Scientist: Our target is an SRPBCC family protein from Corynebacterium, or possibly one domain of it.

Target sequence: MAYELSDSVTIAAAPAEVFAVVSDVTRTGEWSAQCYRAEWNGAAATDPAARVVGATFTGYNRAPEREWSTVSEVVTSEADREFSWKVQSSGTVWGYRLEPVNRRDDATVLTEFTEFTPAGEAFFAEKFGAEAAAQEADRQETATYGITETLQNIKALFEG

Starting minibinder, 76 residues: MKLFSFENLTPEEREFVERKAARMVELSKRLSPKEVLLQQFKDVKREFPHEDSERQRQISEIVFYEFRRELRRARR

Backbone model:
């Protein structure tokens, strides 16, 4: 079943400061429970100027029972406002939206969001067969808690 | 910056993980996911105030993992 999930947190830092952190995929392991390392692919690996919409990166993920990797493509990179990517295999979108608090430059409302689409449903059906629904439900529950966890970990980077 | 192992927990940390995972299952029956997680973050800071933020985060991740395992077990 397709779904959208999001949550938000207020961080005592300017949108530019928060954006610089959350748009740096190589730092993902500092806040993600599952993704312990991420690396830019191609030209973006060695040239920060190539880290634009269309650039891809590989995330390395671990849980107690399994390890896996994902390749994602940046689909939005709007300075101080939004950074998002699409996981190539499932088409699932993940991203961050940033808003200043009352037009001030000393705090940010950081939103993390995800979109699971009909393409993702087809991918899970192909990959998991009869277990697809259970796998999707597990992913949705993981995302529900994981979004909040990620946001709290990012907030802690700025606020201690 | 990386993955924890259950083998890296002190006895005190292991007891906390087991107790809190069970508590989170009970709380999840009446609190939202956000409320459950925020309570856990407060609890780890209170129980291990001498540990740095990274260690507190790692302990919380283990608690969260055990909590999800308990939830999945209850559904079988």
């Amino acid at each position: 079943m397709a779904y959208e999930l999001s949550d938000s947190v207020t961080i005592a830092a300017a949108p530019a400061e928060v954006f610089a952190v959350v748009s740096d995929v190589t730092r993902t392991g500092e806040w993600s429970a599952q993704c312990y390392r991420a690396e830019w692919n191609g030209a973006a690996a060695t040239d920060p100027a190539a880290r634009v919409v269309g650039a891809t990166f590989t995330g390395y993920n671990r849980a107690p029972e399994r390890e896996w990797s994902t390749v994602s493509e940046v689909v939005t990179s709007e300075a101080d406002r939004e950074f998002s990517w699409k996981v190539q295999s499932s088409g699932t979108v993940w991203g961050y939206r940033l808003e200043p608090v009352n037009r001030r430059d000393d705090a940010t409302v950081l939103t993390e969001f995800t979109e699971f689409t009909p393409a993702g449903e087809a991918f899970f059906a192909e990959k998991f067969g009869a277990e697809a629904a259970a796998q999707e439900a597990d992913r949705q529950e993981t995302a529900t808690y994981g979004i909040t966890e990620t946001l709290q970990n990012i907030k802690a980077l700025f606020e201690g | 910056m990386k993955l924890f192992s259950f083998e890296n927990l002190t006895p005190e940390e292991r007891e906390f993980v087991e107790r809190k995972a069970a508590r989170m299952v009970e709380l999840s029956k009446r609190l939202s996911p956000k409320e459950v997680l925020l309570q856990q973050f407060k609890d780890v800071k209170r129980e291990f105030p001498h540990e740095d933020s990274e260690r507190q985060r790692q302990i919380s991740e283990i608690v969260f993992y055990e909590f999800r395992r308990e939830l999945r077990r209850a559904r079988r």

Where does the binder sit?

Colleague: Its second and third helices lie against the target's helical stretch from Asp138 to Asn153, also reaching Asp7 and loops around Ala33 and Pro64. Every structure and binding outcome here is predicted, with nothing measured.

Scientist: The first mutant swaps binder leucine 3 to serine and arginine 57 to valine. Leu3 rests against target Arg62, while Arg57 touches target Asn153 and hydrogen-bonds to the Gly29 backbone. What happens?

Colleague: The modelled interaction gets weaker. No reliable placement emerges, so contacts cannot explain it.

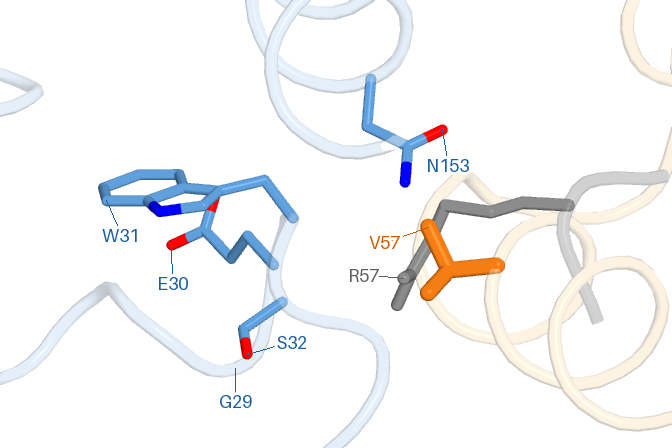
Binder arginine 57 (old, gray) to valine (new, orange), near target Gly29 and Asn153 (blue). Each close-up shows one of several predicted models, with close polar atoms joined by dashes; the description keeps to bonds found in a majority of the models.

Scientist: And arginine 57 to methionine, with phenylalanine 41 to leucine? Phe41 lies against target Glu149 and Gln152.

Colleague: Predicted affinity rises, making this the parent, the design that further swaps build on. Leu41 keeps both contacts, Met57 meets target Trp31, and binder Glu54 gains a salt bridge to target Arg62. Flexible, nonpolar methionine may suit the tryptophan ring, though neither swap is isolated.

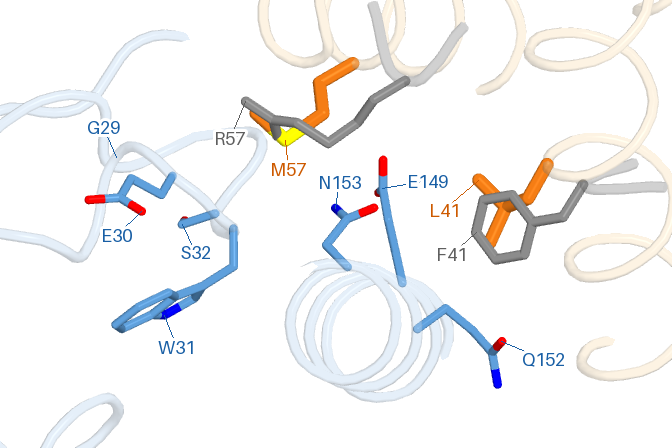
Arginine 57 to methionine and phenylalanine 41 to leucine, near target Trp31, Glu149 and Gln152.

Scientist: What about methionine 1 to glutamine and arginine 68 to lysine? Met1 grazes target Arg62; Arg68 forms salt bridges with target Asp138 and Glu141 and hydrogen-bonds to Thr142.

Colleague: Predicted affinity is essentially unchanged, and the parent stays. Gln1 has no lasting contact. Lys68 keeps the Asp138 bridge and Thr142 bond, which may suffice.

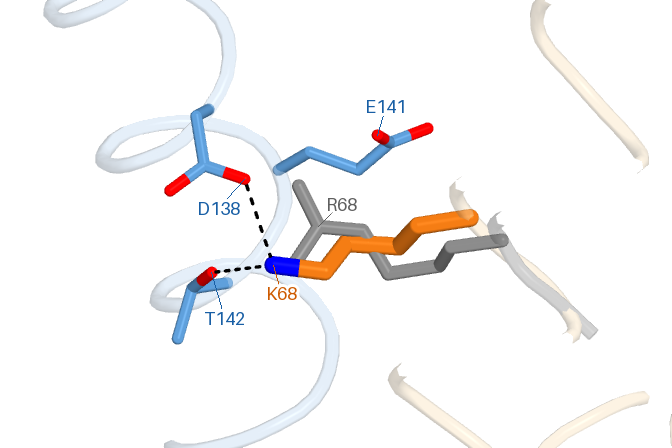
Arginine 68 to lysine, near target Asp138, Glu141 and Thr142.

Scientist: Suppose we swap arginine 68 to histidine and serine 60 to aspartate. Ser60 just brushes target Glu149.

Colleague: That is expected to hurt greatly, and the binder cannot be placed reliably. Mostly neutral histidine probably serves the acidic patch poorly, while aspartate could repel Glu149.

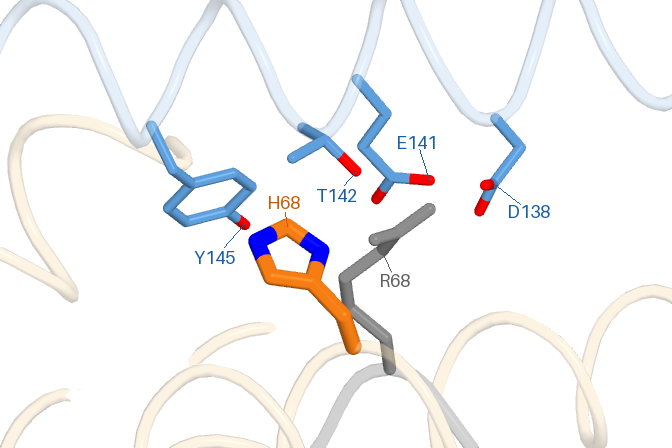
Arginine 68 to histidine, near target Asp138 and Glu141.

Scientist: How about serine 60 to glycine, with methionine 57, now against target Trp31, back to arginine?

Colleague: The calculation disfavors it. Arg57 only skims the target, Gly60 makes no stable contact, and binder Glu54 loses its bridge. Lost methionine packing may contribute, as may glycine's tendency to loosen helices.

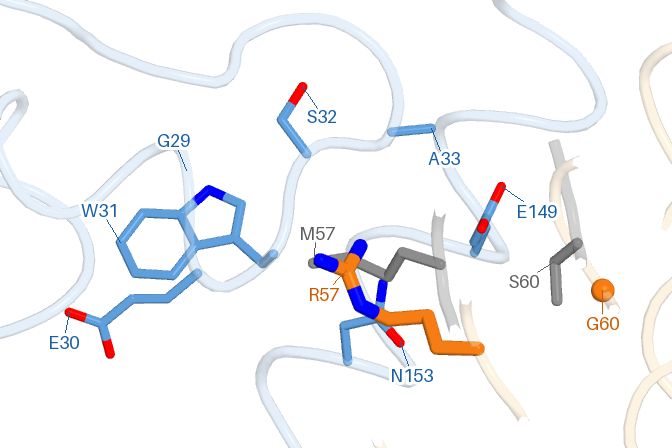
Methionine 57 to arginine and serine 60 to glycine, near target Trp31 and Glu149.

Scientist: Next, aspartate 52 to serine and glutamate 61 to methionine? Asp52 has no regular target partner; Glu61 hydrogen-bonds to target Gln34 and sits near Glu149.

Colleague: The modelled interaction gets stronger, and this becomes the parent. Met61 nestles against target Ala33, Gln34, Ala63 and Pro64. Trading charge repulsion for packing is a plausible reason, although Ser52, still without a partner, could contribute indirectly.

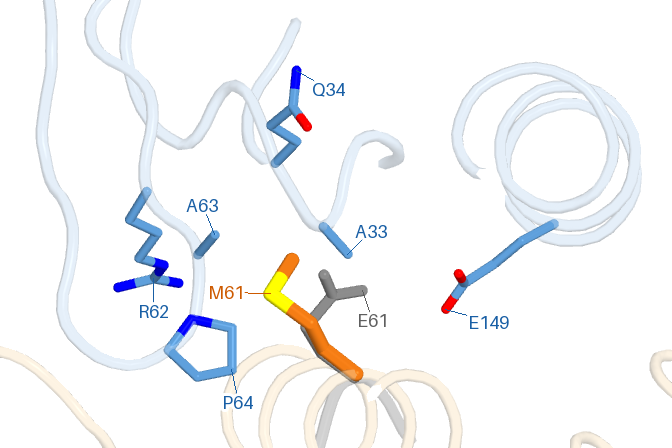
Glutamate 61 to methionine, near target Ala33, Gln34, Pro64 and Glu149.

Scientist: Then methionine 57 to asparagine and glutamine 58 to tryptophan? Met57 now touches target Trp31 and Ala33, and Gln58 touches target Arg62.

Colleague: Predicted affinity falls sharply. Asn57 hydrogen-bonds to target Asn153 but leaves Trp31, while Trp58 spreads across target Arg62, Ala63 and Pro64. These additions may not make up for removing the nonpolar methionine.

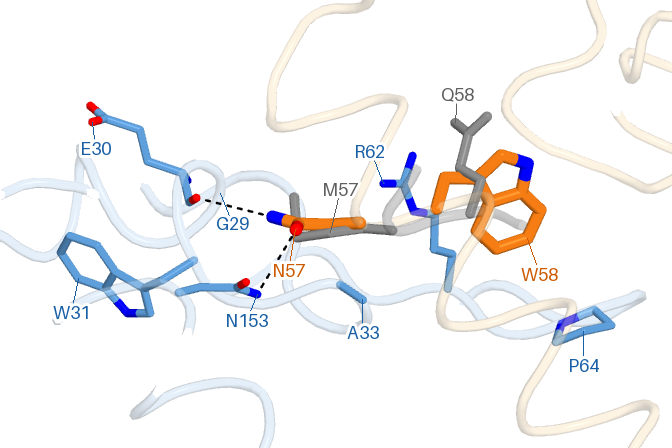
Methionine 57 to asparagine and glutamine 58 to tryptophan, near target Trp31, Arg62 and Asn153.

Scientist: What of lysine 2 to arginine and lysine 34 to glutamate? Lys2 has no persistent contact; Lys34 forms a salt bridge with target Asp7.

Colleague: This mutant is less likely to bind, by the model. Arg2 finds no partner, and Glu34 faces Asp7, presumably turning attraction into repulsion.

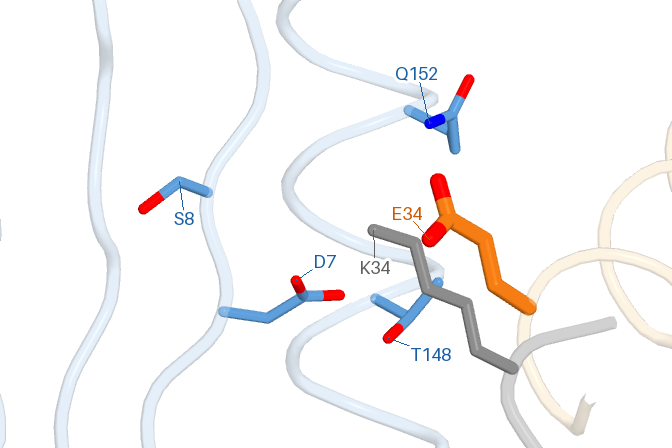
Lysine 34 to glutamate, near target Asp7.

Scientist: Consider leucine 3 to phenylalanine and leucine 41 to isoleucine. Leu3 currently lacks a stable contact; Leu41 touches target Glu149 and Gln152.

Colleague: The pair is expected to hurt. Phe3 reaches target Glu67 and Ile41 keeps both neighbors, so the contacts offer no clear explanation.

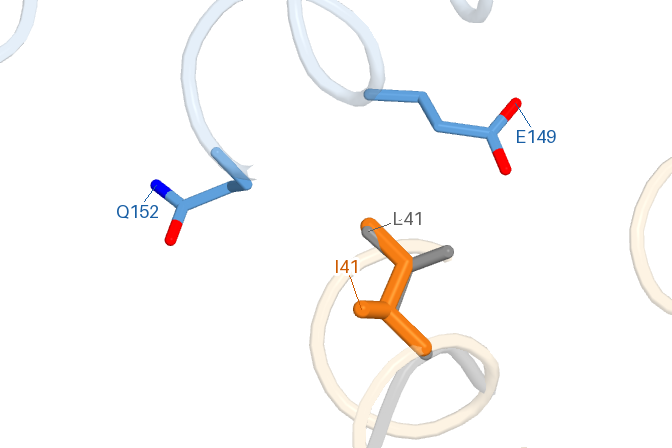
Leucine 41 to isoleucine, near target Glu149 and Gln152.

Scientist: And leucine 37 to isoleucine with tyrosine 65 to glutamate? Leu37 sits against target Tyr145, Thr148 and Glu149; Tyr65 covers target Ala63 and Pro64.

Colleague: The modelled interaction gets much weaker. The binder shifts, with Ile37 keeping those neighbors and Glu65 retaining only Pro64. Losing the aromatic cover over that loop may be costly.

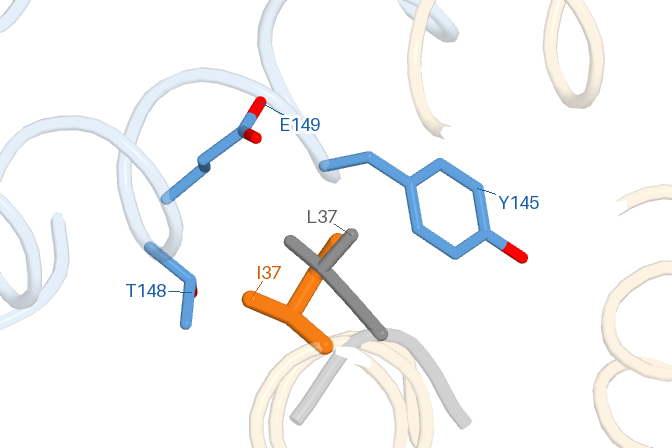
Leucine 37 to isoleucine, near target Tyr145, Thr148 and Glu149.

Scientist: What if we swap the unengaged leucine 3 to glutamine, and lysine 34, target Asp7's partner, to asparagine?

Colleague: That is strongly disfavored by the calculation. Gln3 remains unengaged. Asn34 hydrogen-bonds to target Asp7 and Thr148, but neutral bonds seem a poor substitute for the charge pair.

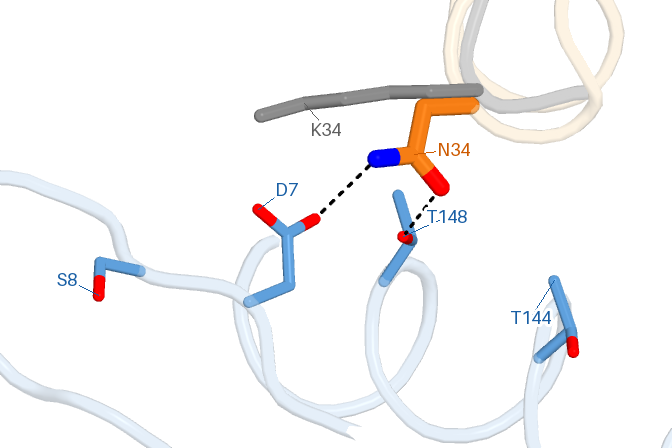
Lysine 34 to asparagine, near target Asp7 and Thr148.

Scientist: Take methionine 57 to threonine and phenylalanine 67 to glycine. Met57 contacts target Trp31 and Ala33; Phe67 leans on target Tyr145.

Colleague: Predicted affinity falls steeply. Thr57 trades Trp31 for a hydrogen bond to target Asn153, and Gly67 loses Tyr145. Both swaps remove packing against aromatic rings, so either could be responsible.

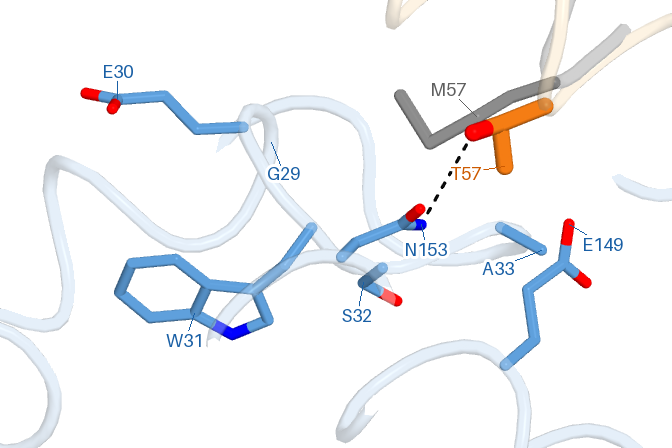
Methionine 57 to threonine, near target Trp31, Ala33 and Asn153.

Scientist: How do methionine 1 to valine and methionine 61 to leucine fare? Met1 touches target Glu67; Met61 spans target Ala33, Gln34, Ala63 and Pro64.

Colleague: The modelled interaction holds about level, so the parent stays. Val1 disengages and Leu61 keeps only Ala33. Perhaps being nonpolar matters more at 61 than the exact contacts do.

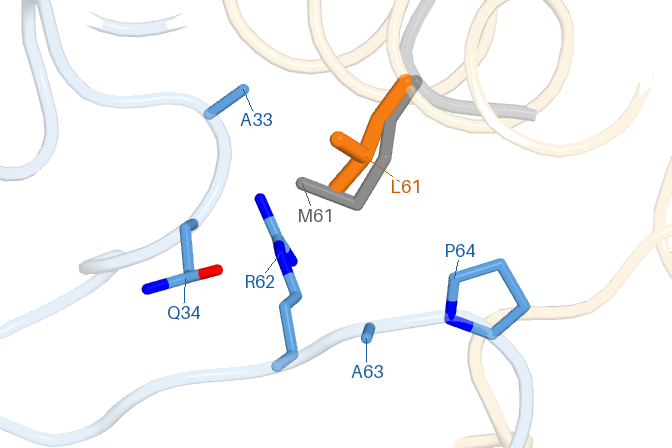
Methionine 61 to leucine, near target Ala33, Gln34 and Pro64.

Scientist: And serine 60 to lysine with tyrosine 65 to threonine? Ser60 grazes target Glu149, and Tyr65 still covers target Ala63 and Pro64.

Colleague: Binding is less likely, by the model. Lys60 gains a salt bridge to Glu149, but Thr65 hardly reaches Pro64, and binder Met57 and Met61 lose target Trp31 and Gln34 respectively. The lost packing may outweigh the bridge.

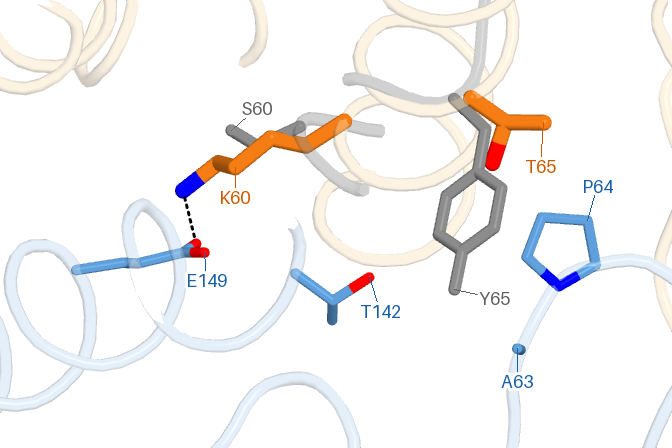
Tyrosine 65 to threonine and serine 60 to lysine, near target Pro64 and Glu149.

Scientist: What about leucine 3 to phenylalanine together with leucine 37 to isoleucine? Leu3 has no settled partner; Leu37 meets target Tyr145, Thr148 and Glu149.

Colleague: Predicted affinity rises, giving a new parent. The binder shifts, Ile37 keeps its neighbors, and Phe3 settles against target Gly29, Tyr36 and Arg37. Binder Phe4 gains target Ala33 and a backbone hydrogen bond to Arg62. Each swap appeared earlier in a disfavored pair, so their value may depend on context, perhaps on this shift.

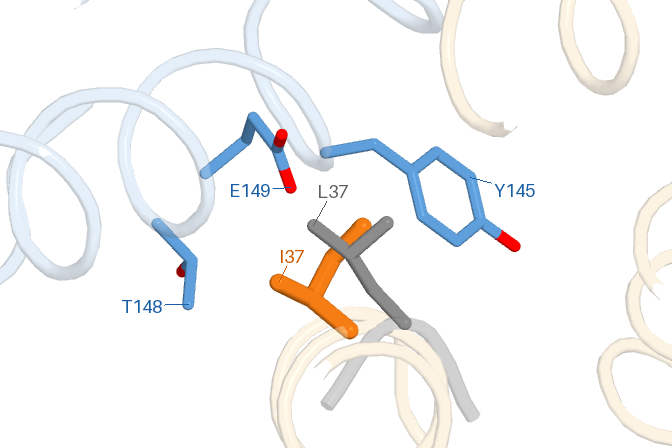
Leucine 37 to isoleucine, beside target Tyr145, Thr148 and Glu149.

Scientist: From there, methionine 1 to glutamine and glutamine 58 to isoleucine? Neither old residue now contacts the target consistently.

Colleague: They are expected to hurt badly. No dependable placement emerges, and the parent's contacts do not explain why.

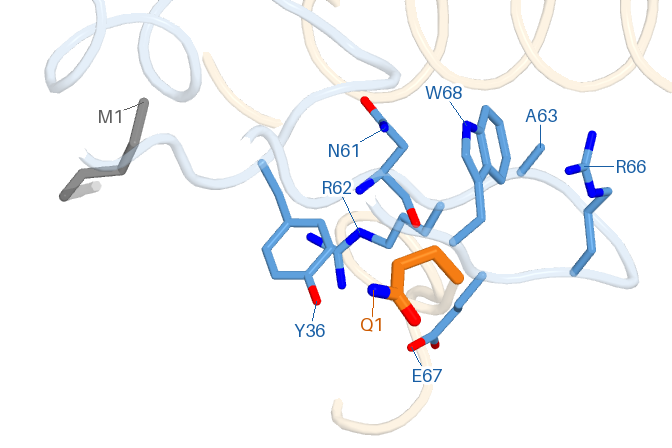
Methionine 1 to glutamine, overlaid on the parent's pose, near target Tyr36, Arg62 and Glu67.

Scientist: And lysine 34 to phenylalanine with isoleucine 37 to methionine? Lys34 still pairs with target Asp7, and Ile37 touches target Tyr145, Thr148 and Glu149.

Colleague: The modelled interaction gets far weaker. Met37 keeps those neighbors, while Phe34 touches Asp7 and Thr148 without a salt bridge. The binder moves, and its Phe3 loses target Tyr36. The missing charge is again a suspect.

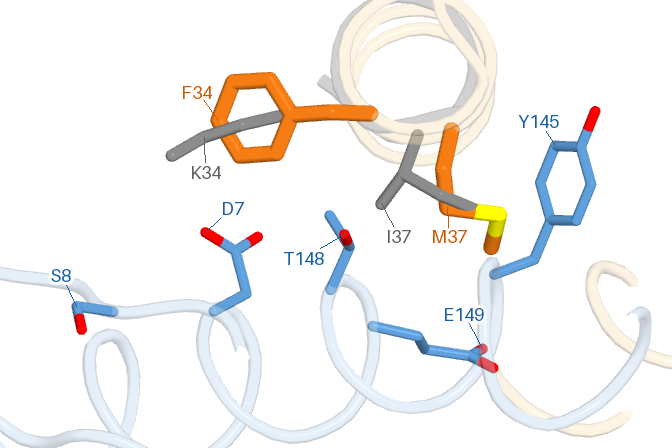
Isoleucine 37 to methionine and lysine 34 to phenylalanine, near target Asp7, Tyr145 and Thr148.

Scientist: Which design comes out best overall?

Colleague: The current parent, carrying Phe3, Ile37, Leu41, Ser52, Met57 and Met61. Its predicted affinity is far above the starting design's, and its interface is modelled with confidence.

Final sequence: MKFFSFENLTPEEREFVERKAARMVELSKRLSPKEVILQQLKDVKREFPHESSERQMQISMIVFYEFRRELRRARR

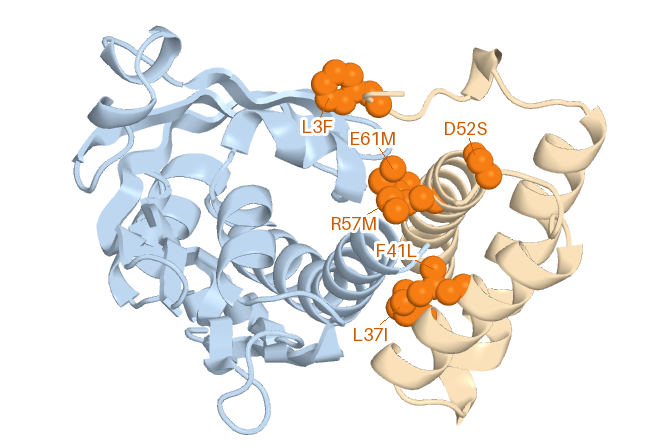
The final complex, with the target pale blue, the binder pale orange and side chains that differ from the start as orange spheres.

Scientist: So what does this target want from a binder?

Colleague: The predictions favor a nonpolar center with positive charges at its edges. Binder Ile37, Phe64 and Phe67 gather around target Tyr145. Methionine suits binder position 57, ending up against target Asn153, Ala156 and Leu157, while methionine or leucine at 61 covers target Ala33. Aromatic rings appear useful at binder 65, over target Pro64, and at 3 when accompanied by Ile37. At the edges, binder Lys34, Arg72 and Arg75 pair with target Asp7, Asp138 and Glu141 respectively, and position 68 accepts arginine or lysine.

Because the swaps came in pairs, single-position lessons remain inferences. Still, the predictions argue against removing the positive charge at 34, placing acids near target Glu149, using short or polar residues at 57, replacing the ring at 65, or putting glycine into the third helix. An added hydrogen bond or salt bridge should not be expected to repay lost packing.